Scientist: What is the target?

Colleague: It is uS4, a protein of the small ribosomal subunit, from the Parcubacteria group. The sequence may cover just one domain.

Scientist: And the site?

Colleague: It is a largely helical surface, with an arginine-rich stretch and a neighbouring patch of polar and hydrophobic side chains. The structures and binding effects here are all model predictions, and experiments might show something different.

Scientist: The target sequence is: MSRYLGPKHKLCRRLGVKVCDAAKCPLMRRNYPPGMHGPNARVRLTPYGQQFREKQRARRTYGLTERQFSNYYHAAVSEKGDSGVHLARMLEMRLDNVVYRLHWALTRPQARQLVGHGFVQVNGKRVDVPSYQVRLKDVIAIKENKRGKKLFSDKAGRPAEKQGIPEWLNVETDGFQAKVIGQPEPELLKGLFNAQAVVELYSR

The starting design, an 80-residue minibinder, is: GDDDDEELLEIEDALFDLIEYYQRLQSRAFEAYLDLLDDDDDDGDGDDGNEEAEEAYAEMRYLYYPIRYLAQALAAVRAQ

A model of the two together, with the target as the first chain:
């Protein structure tokens, strides 16, 4: 079977490395793309550049469009208190993110697809909105008839630490149900990304 | 200066774009898998005997490796 030559092949040529062969990628055994090894890789960003970098990282980590992320920023600044903490809290309390934090999906995009397909219940009712904001005392669960599927028994793969489940989520013994017992602590939220830098970027 | 910011940010954007490209391929495979699981009348044997579902899941899992490599590269660029 010939290799796929679409968009990823064009990126291989642009970056000067092979990004190509799926399941056992040779790039895991190689150095970074060529631009990352030179002396110029140590260039310090300006204050604007650091702020922009943090916004891009946060937005793309949670898989949001610029419009969606901007909407969260505006909601965060409309509340009293630390806008950066509010922003990070709103992102962390999205249902798709909670599913990811509970290790019910290997990645945030997969978590979003699980929610959209109706695998997730909140308080016994189907909620298929990835942006649903979980609330104190919500019981989040995988629908019972889905718990036996291969995707939930497959523990090999992406490194999601068992001890990485947030303290504000109390996971039941079988691992398919969790209760929201608090909110993410401000100190935890400040460690996820530099939300203050994001707020400063938008206030320019 | 501004040229230095632009170069570094362009490298980060390219790594993000490549990660997102592979994530889109992975999402297509996972969507195919989930579509095979949407029947509420499923007898609970799961998808282990369904060859099409196993192939979609395997493709989704294989795409994990390039995504992981690129995520590590992105983290290294950002640490500078």
């Amino acid at each position: 079977m010939s290799r796929y030559l679409g968009p990823k092949h064009k990126l291989c040529r642009r970056l000067g490395v092979k990004v190509c062969d799926a399941a056992k990628c040779p790039l895991m055994r190689r150095n970074y793309p060529p631009g990352m090894h030179g002396p110029n890789a140590r260039v310090r960003l300006t204050p604007y550049g650091q702020q922009f970098r943090e916004k891009q990282r946060a937005r793309r980590t949670y898989g949001l469009t610029e419009r969606q992320f901007s909407n969260y920023y505006h909601a965060a600044v409309s509340e009293k208190g630390d806008s950066g903490v509010h922003l990070a809290r709103m992102l962390e309390m999205r249902l798709d993110n909670v599913v990811y934090r509970l290790h019910w999906a290997l990645t945030r995009p997969q978590a979003r697809q699980l929610v959209g397909h109706g695998f997730v219940q909140v308080n016994g009712k189907r909620v298929d909105v990835p942006s649903y904001q979980v609330r104190l005392k919500d019981v989040i669960a995988i629908k019972e008839n889905k718990r036996g599927k291969k995707l939930f028994s497959d523990k090999a793969g992406r490194p999601a630490e068992k001890q990485g489940i947030p303290e504000w989520l109390n996971v039941e013994t079988d691992g398919f149900q969790a209760k929201v017992i608090g909110q993410p602590e401000p100190e935890l939220l400040k460690g996820l990304f530099n939300a203050q830098a994001v707020v400063e970027l938008y206030s320019r | 200066g501004d040229d230095d910011d632009e170069e570094l940010l362009e490298i980060e954007d390219a790594l993000f774009d490549l990660i997102e490209y592979y994530q889109r391929l992975q999402s297509r495979a996972f969507e195919a898998y989930l579509d095979l699981l949407d029947d509420d009348d499923d007898d609970g044997d799961g998808d282990d005997g369904n060859e099409e579902a196993e192939e979609a899941y395997a493709e989704m899992r294989y795409l994990y490796y390039p995504i992981r490599y690129l995520a590590q590269a992105l983290a290294a660029v950002r640490a500078q």

How do they meet?

Colleague: The binder's first helix runs from the target's Arg53, Arg57 and Arg60 to its Gln113, His117 and Phe119, and the second helix adds contacts around the target's Asp154. Each round is compared with the template, meaning the best design so far.

Scientist: What happens with aspartate in place of the binder's Leu9 and isoleucine in place of its Arg78?

Colleague: Predicted affinity stays about level, so the starting design remains the template. Asp9, in the first helix, gives up leucine's contact with the target's Phe52 but forms a salt bridge with Arg53. Ile78, in the second, escapes the like charges of the target's Arg53 and Arg57 but loses a salt bridge to Glu54. These gains and losses may cancel.

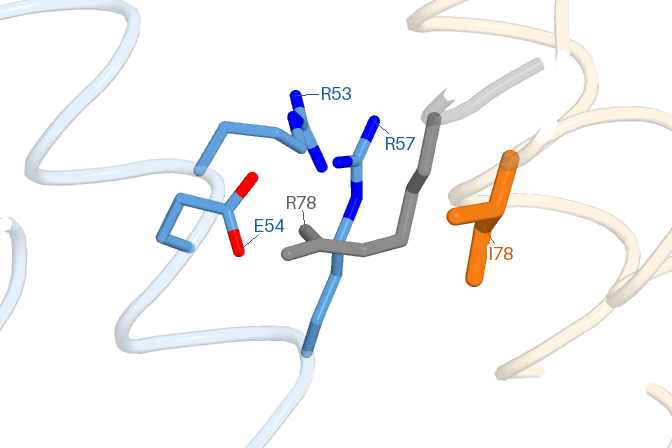
Isoleucine in place of Arg78 near the target's Arg53, Glu54 and Arg57, with the old side chain gray, the new one orange and target residues blue. Here and below, any dashes link polar atoms that lie close in one sampled model; only those that persist from model to model count as bonds in the text.

Scientist: And phenylalanine in place of Gln26, in the first helix?

Colleague: Predicted affinity rises, and this becomes the template. The glutamine only grazes the target's Thr107 and Gln110, whereas the ring rests against Leu106 and Gln110. It probably covers nonpolar surface that a polar amide leaves underused. The binder also repositions, so contacts elsewhere may contribute.

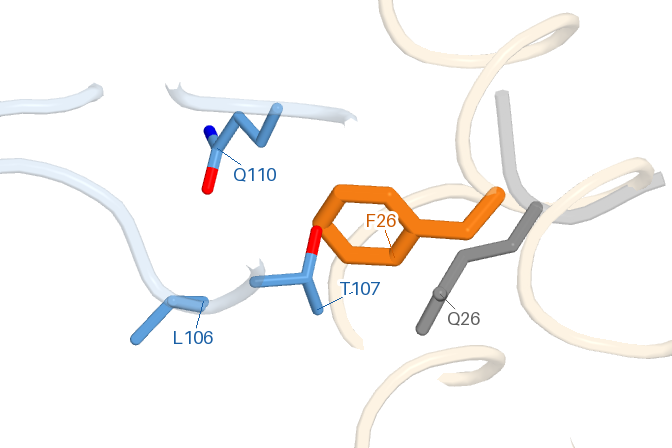
Phenylalanine in place of Gln26, with the target's Leu106, Thr107 and Gln110.

Scientist: What about tryptophan in place of Phe16, with glutamate in place of Asp41?

Colleague: The pair leaves predicted affinity much as it is, and neither is kept. Like phenylalanine, Trp16 lies against the target's Arg57 and Arg60, a reasonable setting for an aromatic ring, and it also reaches Thr61. Binder position 41, in the loop, makes no lasting contact with either acid.

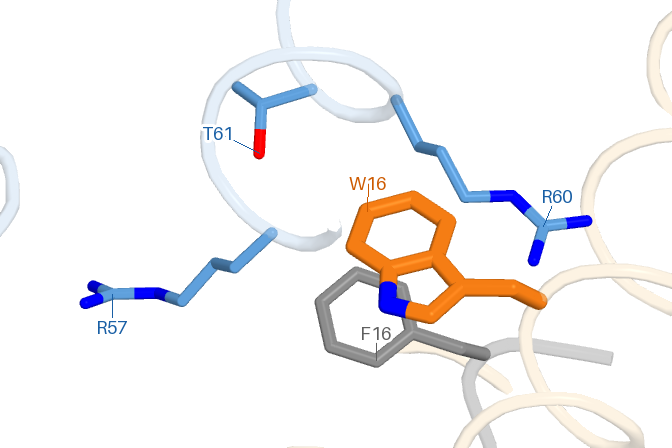
Tryptophan in place of Phe16, with the target's Arg57, Arg60 and Thr61.

Scientist: How does isoleucine in place of Leu9 fare?

Colleague: There is no real change in predicted affinity, so leucine stays. Both side chains touch the target's Arg44, Leu45 and Arg53, suggesting that the position of the branch matters little.

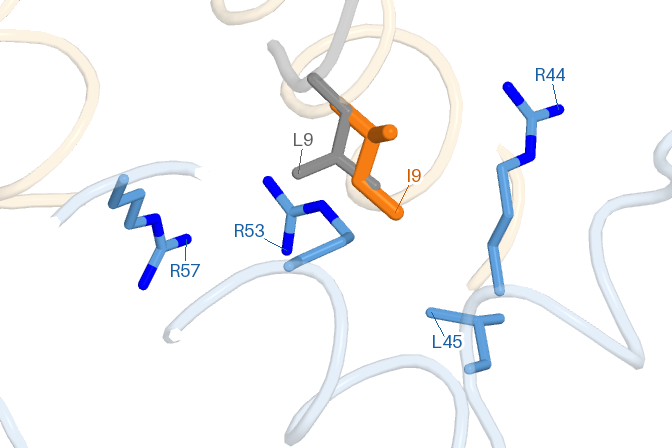
Isoleucine in place of Leu9, with the target's Arg44, Leu45, Arg53 and Arg57.

Scientist: And tryptophan in place of Phe16 on its own?

Colleague: Again predicted affinity holds steady, and so does the template. The larger ring adds the target's Thr61, but the binder moves, and its Asp13 trades a salt bridge with Arg44 for one with Arg60. Phenylalanine seems to supply enough aromatic surface already.

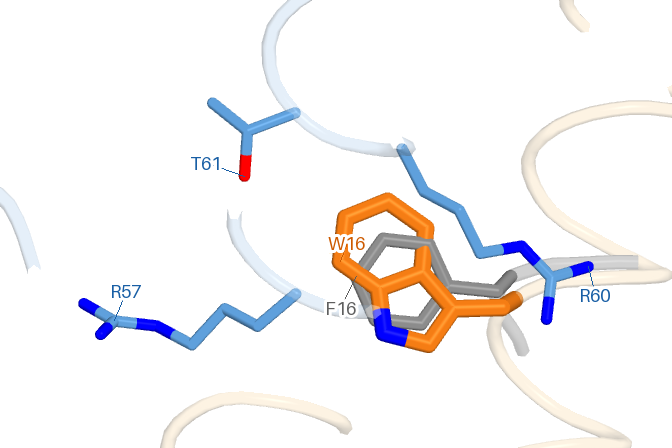
Tryptophan in place of Phe16 as a single swap, with the target's Arg57, Arg60 and Thr61.

Scientist: What does serine in place of Glu31 do?

Colleague: It makes little difference to predicted affinity and is set aside. From the first helix, glutamate hydrogen-bonds to the target's Gln113 and His117, while the shorter serine reaches only Gln113. The histidine bond appears dispensable.

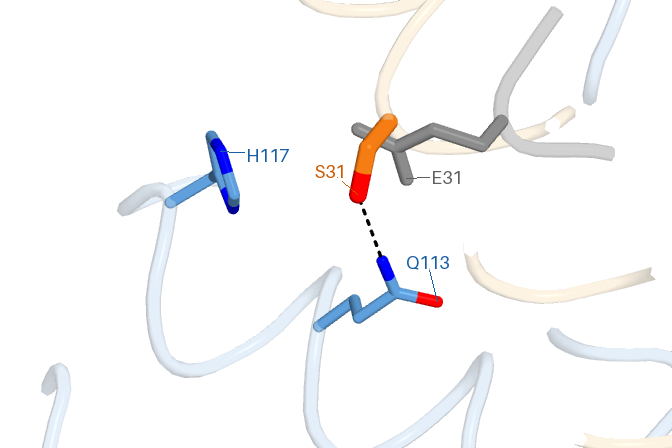
Serine in place of Glu31, with the target's Gln113 and His117.

Scientist: Suppose we have leucine in place of Glu7 and leucine in place of Arg78?

Colleague: Predicted affinity is about the same, so neither carries forward. Leu7, early in the first helix, loses glutamate's salt bridge with the target's Arg14. Leu78 replaces a like-charge encounter with the target's Arg57 by a nonpolar contact. One swap could offset the other, or both could be minor.

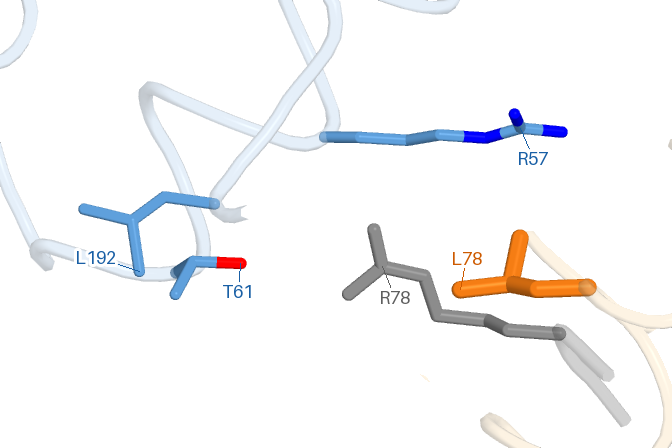
Leucine in place of Arg78, with the target's Arg57, Thr61 and Leu192.

Scientist: What of histidine in place of Ala14 and phenylalanine in place of Leu34, both in the first helix?

Colleague: The template stands, with predicted affinity essentially unmoved. His14 meets the target's Met28 instead of Leu11 and Leu27. Phe34 keeps leucine's contacts with the target's His117 and Phe119 and adds Gln113 and Leu114. But the binder resettles and sheds contacts elsewhere, which may offset that wider coverage.

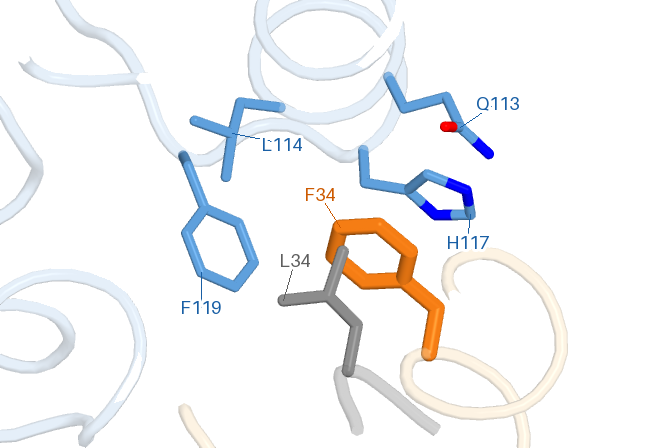
Phenylalanine in place of Leu34, with the target's Gln113, Leu114, His117 and Phe119.

Scientist: And tyrosine in place of Ser27?

Colleague: Predicted affinity falls, so serine stays. This first-helix position keeps its backbone hydrogen bond to the target's Gln113, and the ring adds contact with Pro109 and Gln113. Yet the binder is displaced and loses contacts with the target's Leu15, Val17 and Pro26. A plausible reading is that tyrosine is too bulky where the helix approaches the target so closely.

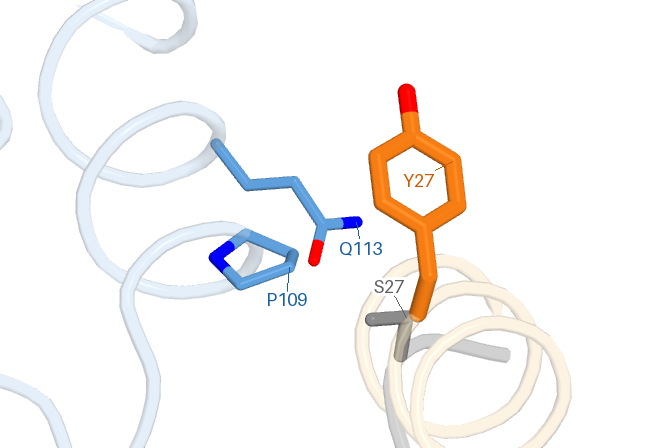
Tyrosine in place of Ser27, with the target's Pro109 and Gln113.

Scientist: How about glutamine in place of Ala14, with leucine in place of Phe30?

Colleague: Neither is adopted, as predicted affinity hardly moves. Gln14 loses alanine's contacts and only brushes the target. Leu30, in the first helix, keeps the target's Gln110 and Gln113 but no longer reaches Leu114 or Leu151. The binder adjusts so that its Met60 meets Leu151, perhaps compensating for the missing ring.

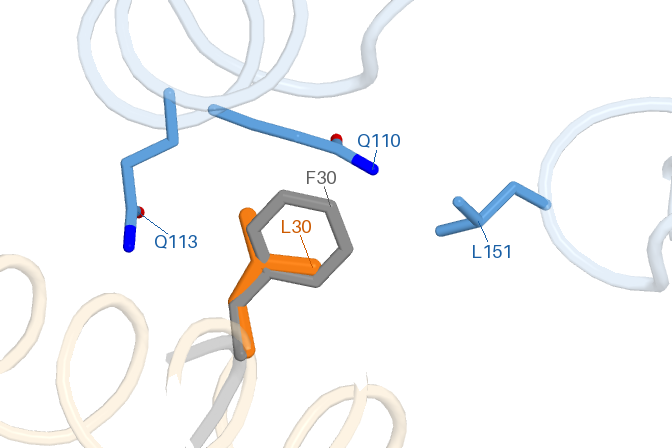
Leucine in place of Phe30, with the old binder overlaid on the new pose and the target's Gln110, Gln113 and Leu151 drawn.

Scientist: What comes of phenylalanine in place of the binder's Leu15?

Colleague: Predicted affinity is comparable, and the template is unchanged. Either side chain extends from the first helix to the target's own Leu15. The binder moves, but the ring finds no additional partner, so extra hydrophobic bulk seems to offer little.

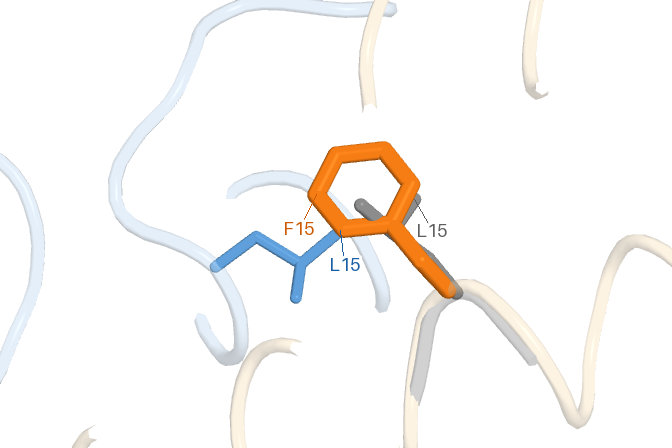
Phenylalanine in place of the binder's Leu15, with the old binder overlaid on the new pose and the target's Leu15 drawn.

Scientist: And aspartate in place of Glu12, with valine in place of Arg61?

Colleague: With predicted affinity about even, both are left behind. In the first helix, Glu12 forms salt bridges with the target's Arg53 and Arg57, and the shorter aspartate keeps only the latter. In the second, Val61 loses arginine's salt bridge with the target's Asp154 and its contact with Leu106. New hydrogen bonds from the binder's Asp5 to the target's Thr46 might make up the difference.

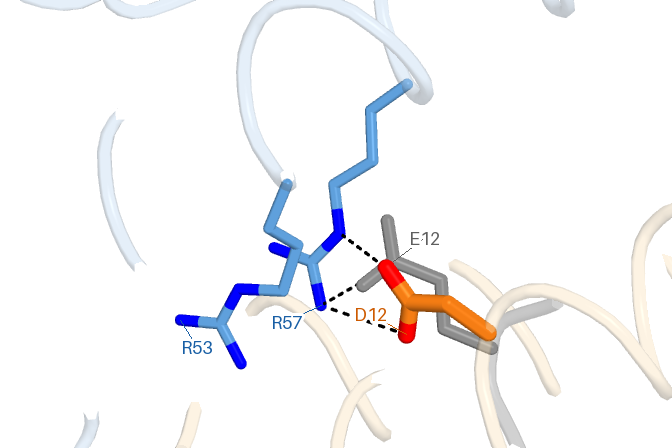
Aspartate in place of Glu12, with the old binder overlaid on the new pose and the target's Arg53 and Arg57 drawn.

Scientist: What if the charge is reversed, with arginine in place of Glu31?

Colleague: Predicted affinity shows no clear change, so glutamate remains. Arginine loses both hydrogen bonds and merely skims the target's Gln113, while the binder's Asp38 picks up a bond to His117. Together with the serine result, this suggests a tolerant position.

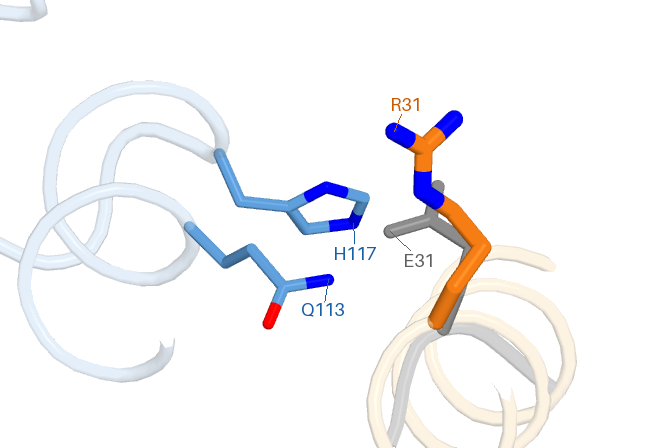
Arginine in place of Glu31, with the target's Gln113 and His117.

Scientist: What about glycine in place of Asp45 and alanine in place of Glu55?

Colleague: They leave predicted affinity where it is and are not kept. Neither binder position, 45 in the loop or 55 in the second helix, has a steady target contact before or after, which probably explains why removing these acids matters so little.

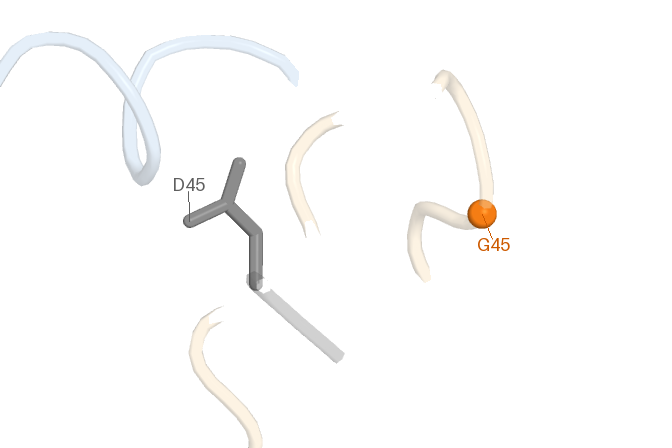
Glycine in place of Asp45, with the old binder overlaid on the new pose and no target residue near enough to draw.

Scientist: And asparagine in place of Leu9, with aspartate in place of Leu37?

Colleague: This time predicted affinity rises, and both swaps enter the template. Asn9 gives up contact with the target's Arg44 and Leu45 but hydrogen-bonds to Arg53 through both side chain and backbone. At the end of the first helix, Leu37 scarcely reaches the target's Lys149, whereas aspartate forms a salt bridge and a backbone hydrogen bond with it. Polar partners plausibly suit these basic residues, though neither swap appears alone, so the credit cannot be divided.

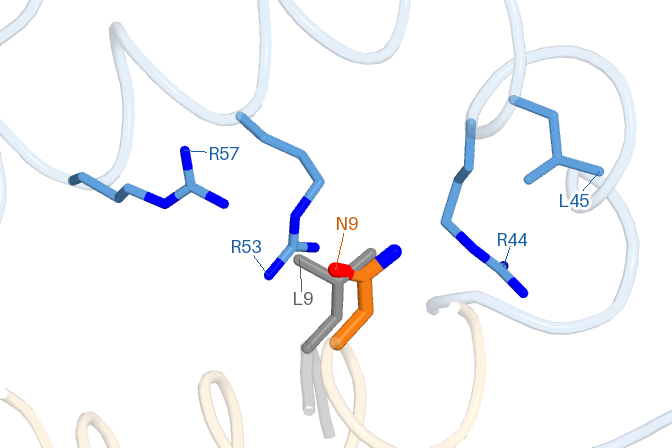
Asparagine in place of Leu9, with the target's Arg44, Leu45, Arg53 and Arg57.

Scientist: What happens with lysine in place of Arg68 and leucine in place of Arg78?

Colleague: Predicted affinity stays close to the template's, so neither is taken up. In the second helix, Arg68 has no stable target contact and lysine only grazes the target's Gly157. Leu78 keeps contact with the target's Arg57 without the like charge. No round replacing Arg78 improves the prediction, suggesting that this repulsion costs little, although each includes another swap.

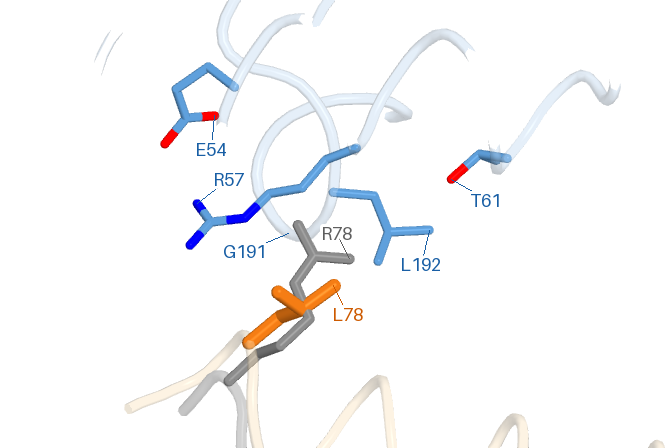
Leucine in place of Arg78, with the target's Glu54, Arg57, Thr61, Gly191 and Leu192.

Scientist: Which design is best overall?

Colleague: The one carrying Asn9, Phe26 and Asp37, which has a confidently modelled interface and higher predicted affinity than the start.

Its sequence is: GDDDDEELNEIEDALFDLIEYYQRLFSRAFEAYLDLDDDDDDDGDGDDGNEEAEEAYAEMRYLYYPIRYLAQALAAVRAQ

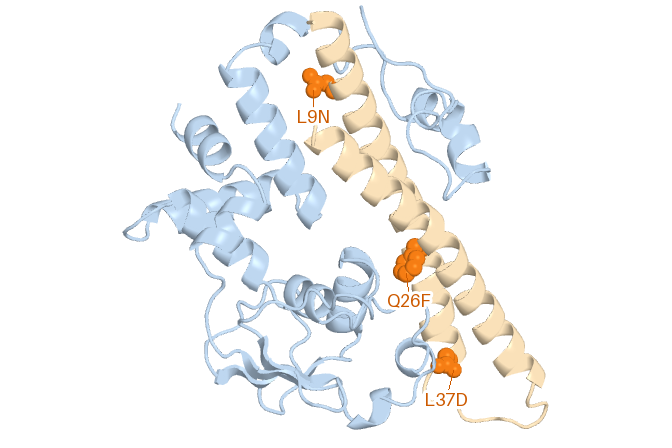
The final complex, with the target pale blue, the binder pale orange and side chains that differ from the start as orange spheres.

Scientist: So what does this target want from a binder?

Colleague: The predictions favor acidic and polar side chains facing its basic residues. The binder's Glu12, Asp13, Asp17 and Glu20 pair with the target's Arg53, Arg57 and Arg60, with Phe16 lying alongside. Asn9 facing Arg53 and Asp37 facing Lys149 are favored as a pair.

In the middle of the first helix, they favor an aromatic ring at binder position 26, against the target's Leu106 and Gln110. The binder's Phe30 and Leu34 continue that hydrophobic face, and its Tyr57 and Arg61 engage the target's Asp154, though rounds replacing Phe30 or Arg61 show no clear penalty. Binder position 31 accepts varied polar side chains, and larger rings at 15, 16 or 34 bring no evident gain. Avoid a bulky residue like tyrosine at binder position 27, where the predictions favor the small serine beside the target's Gln113.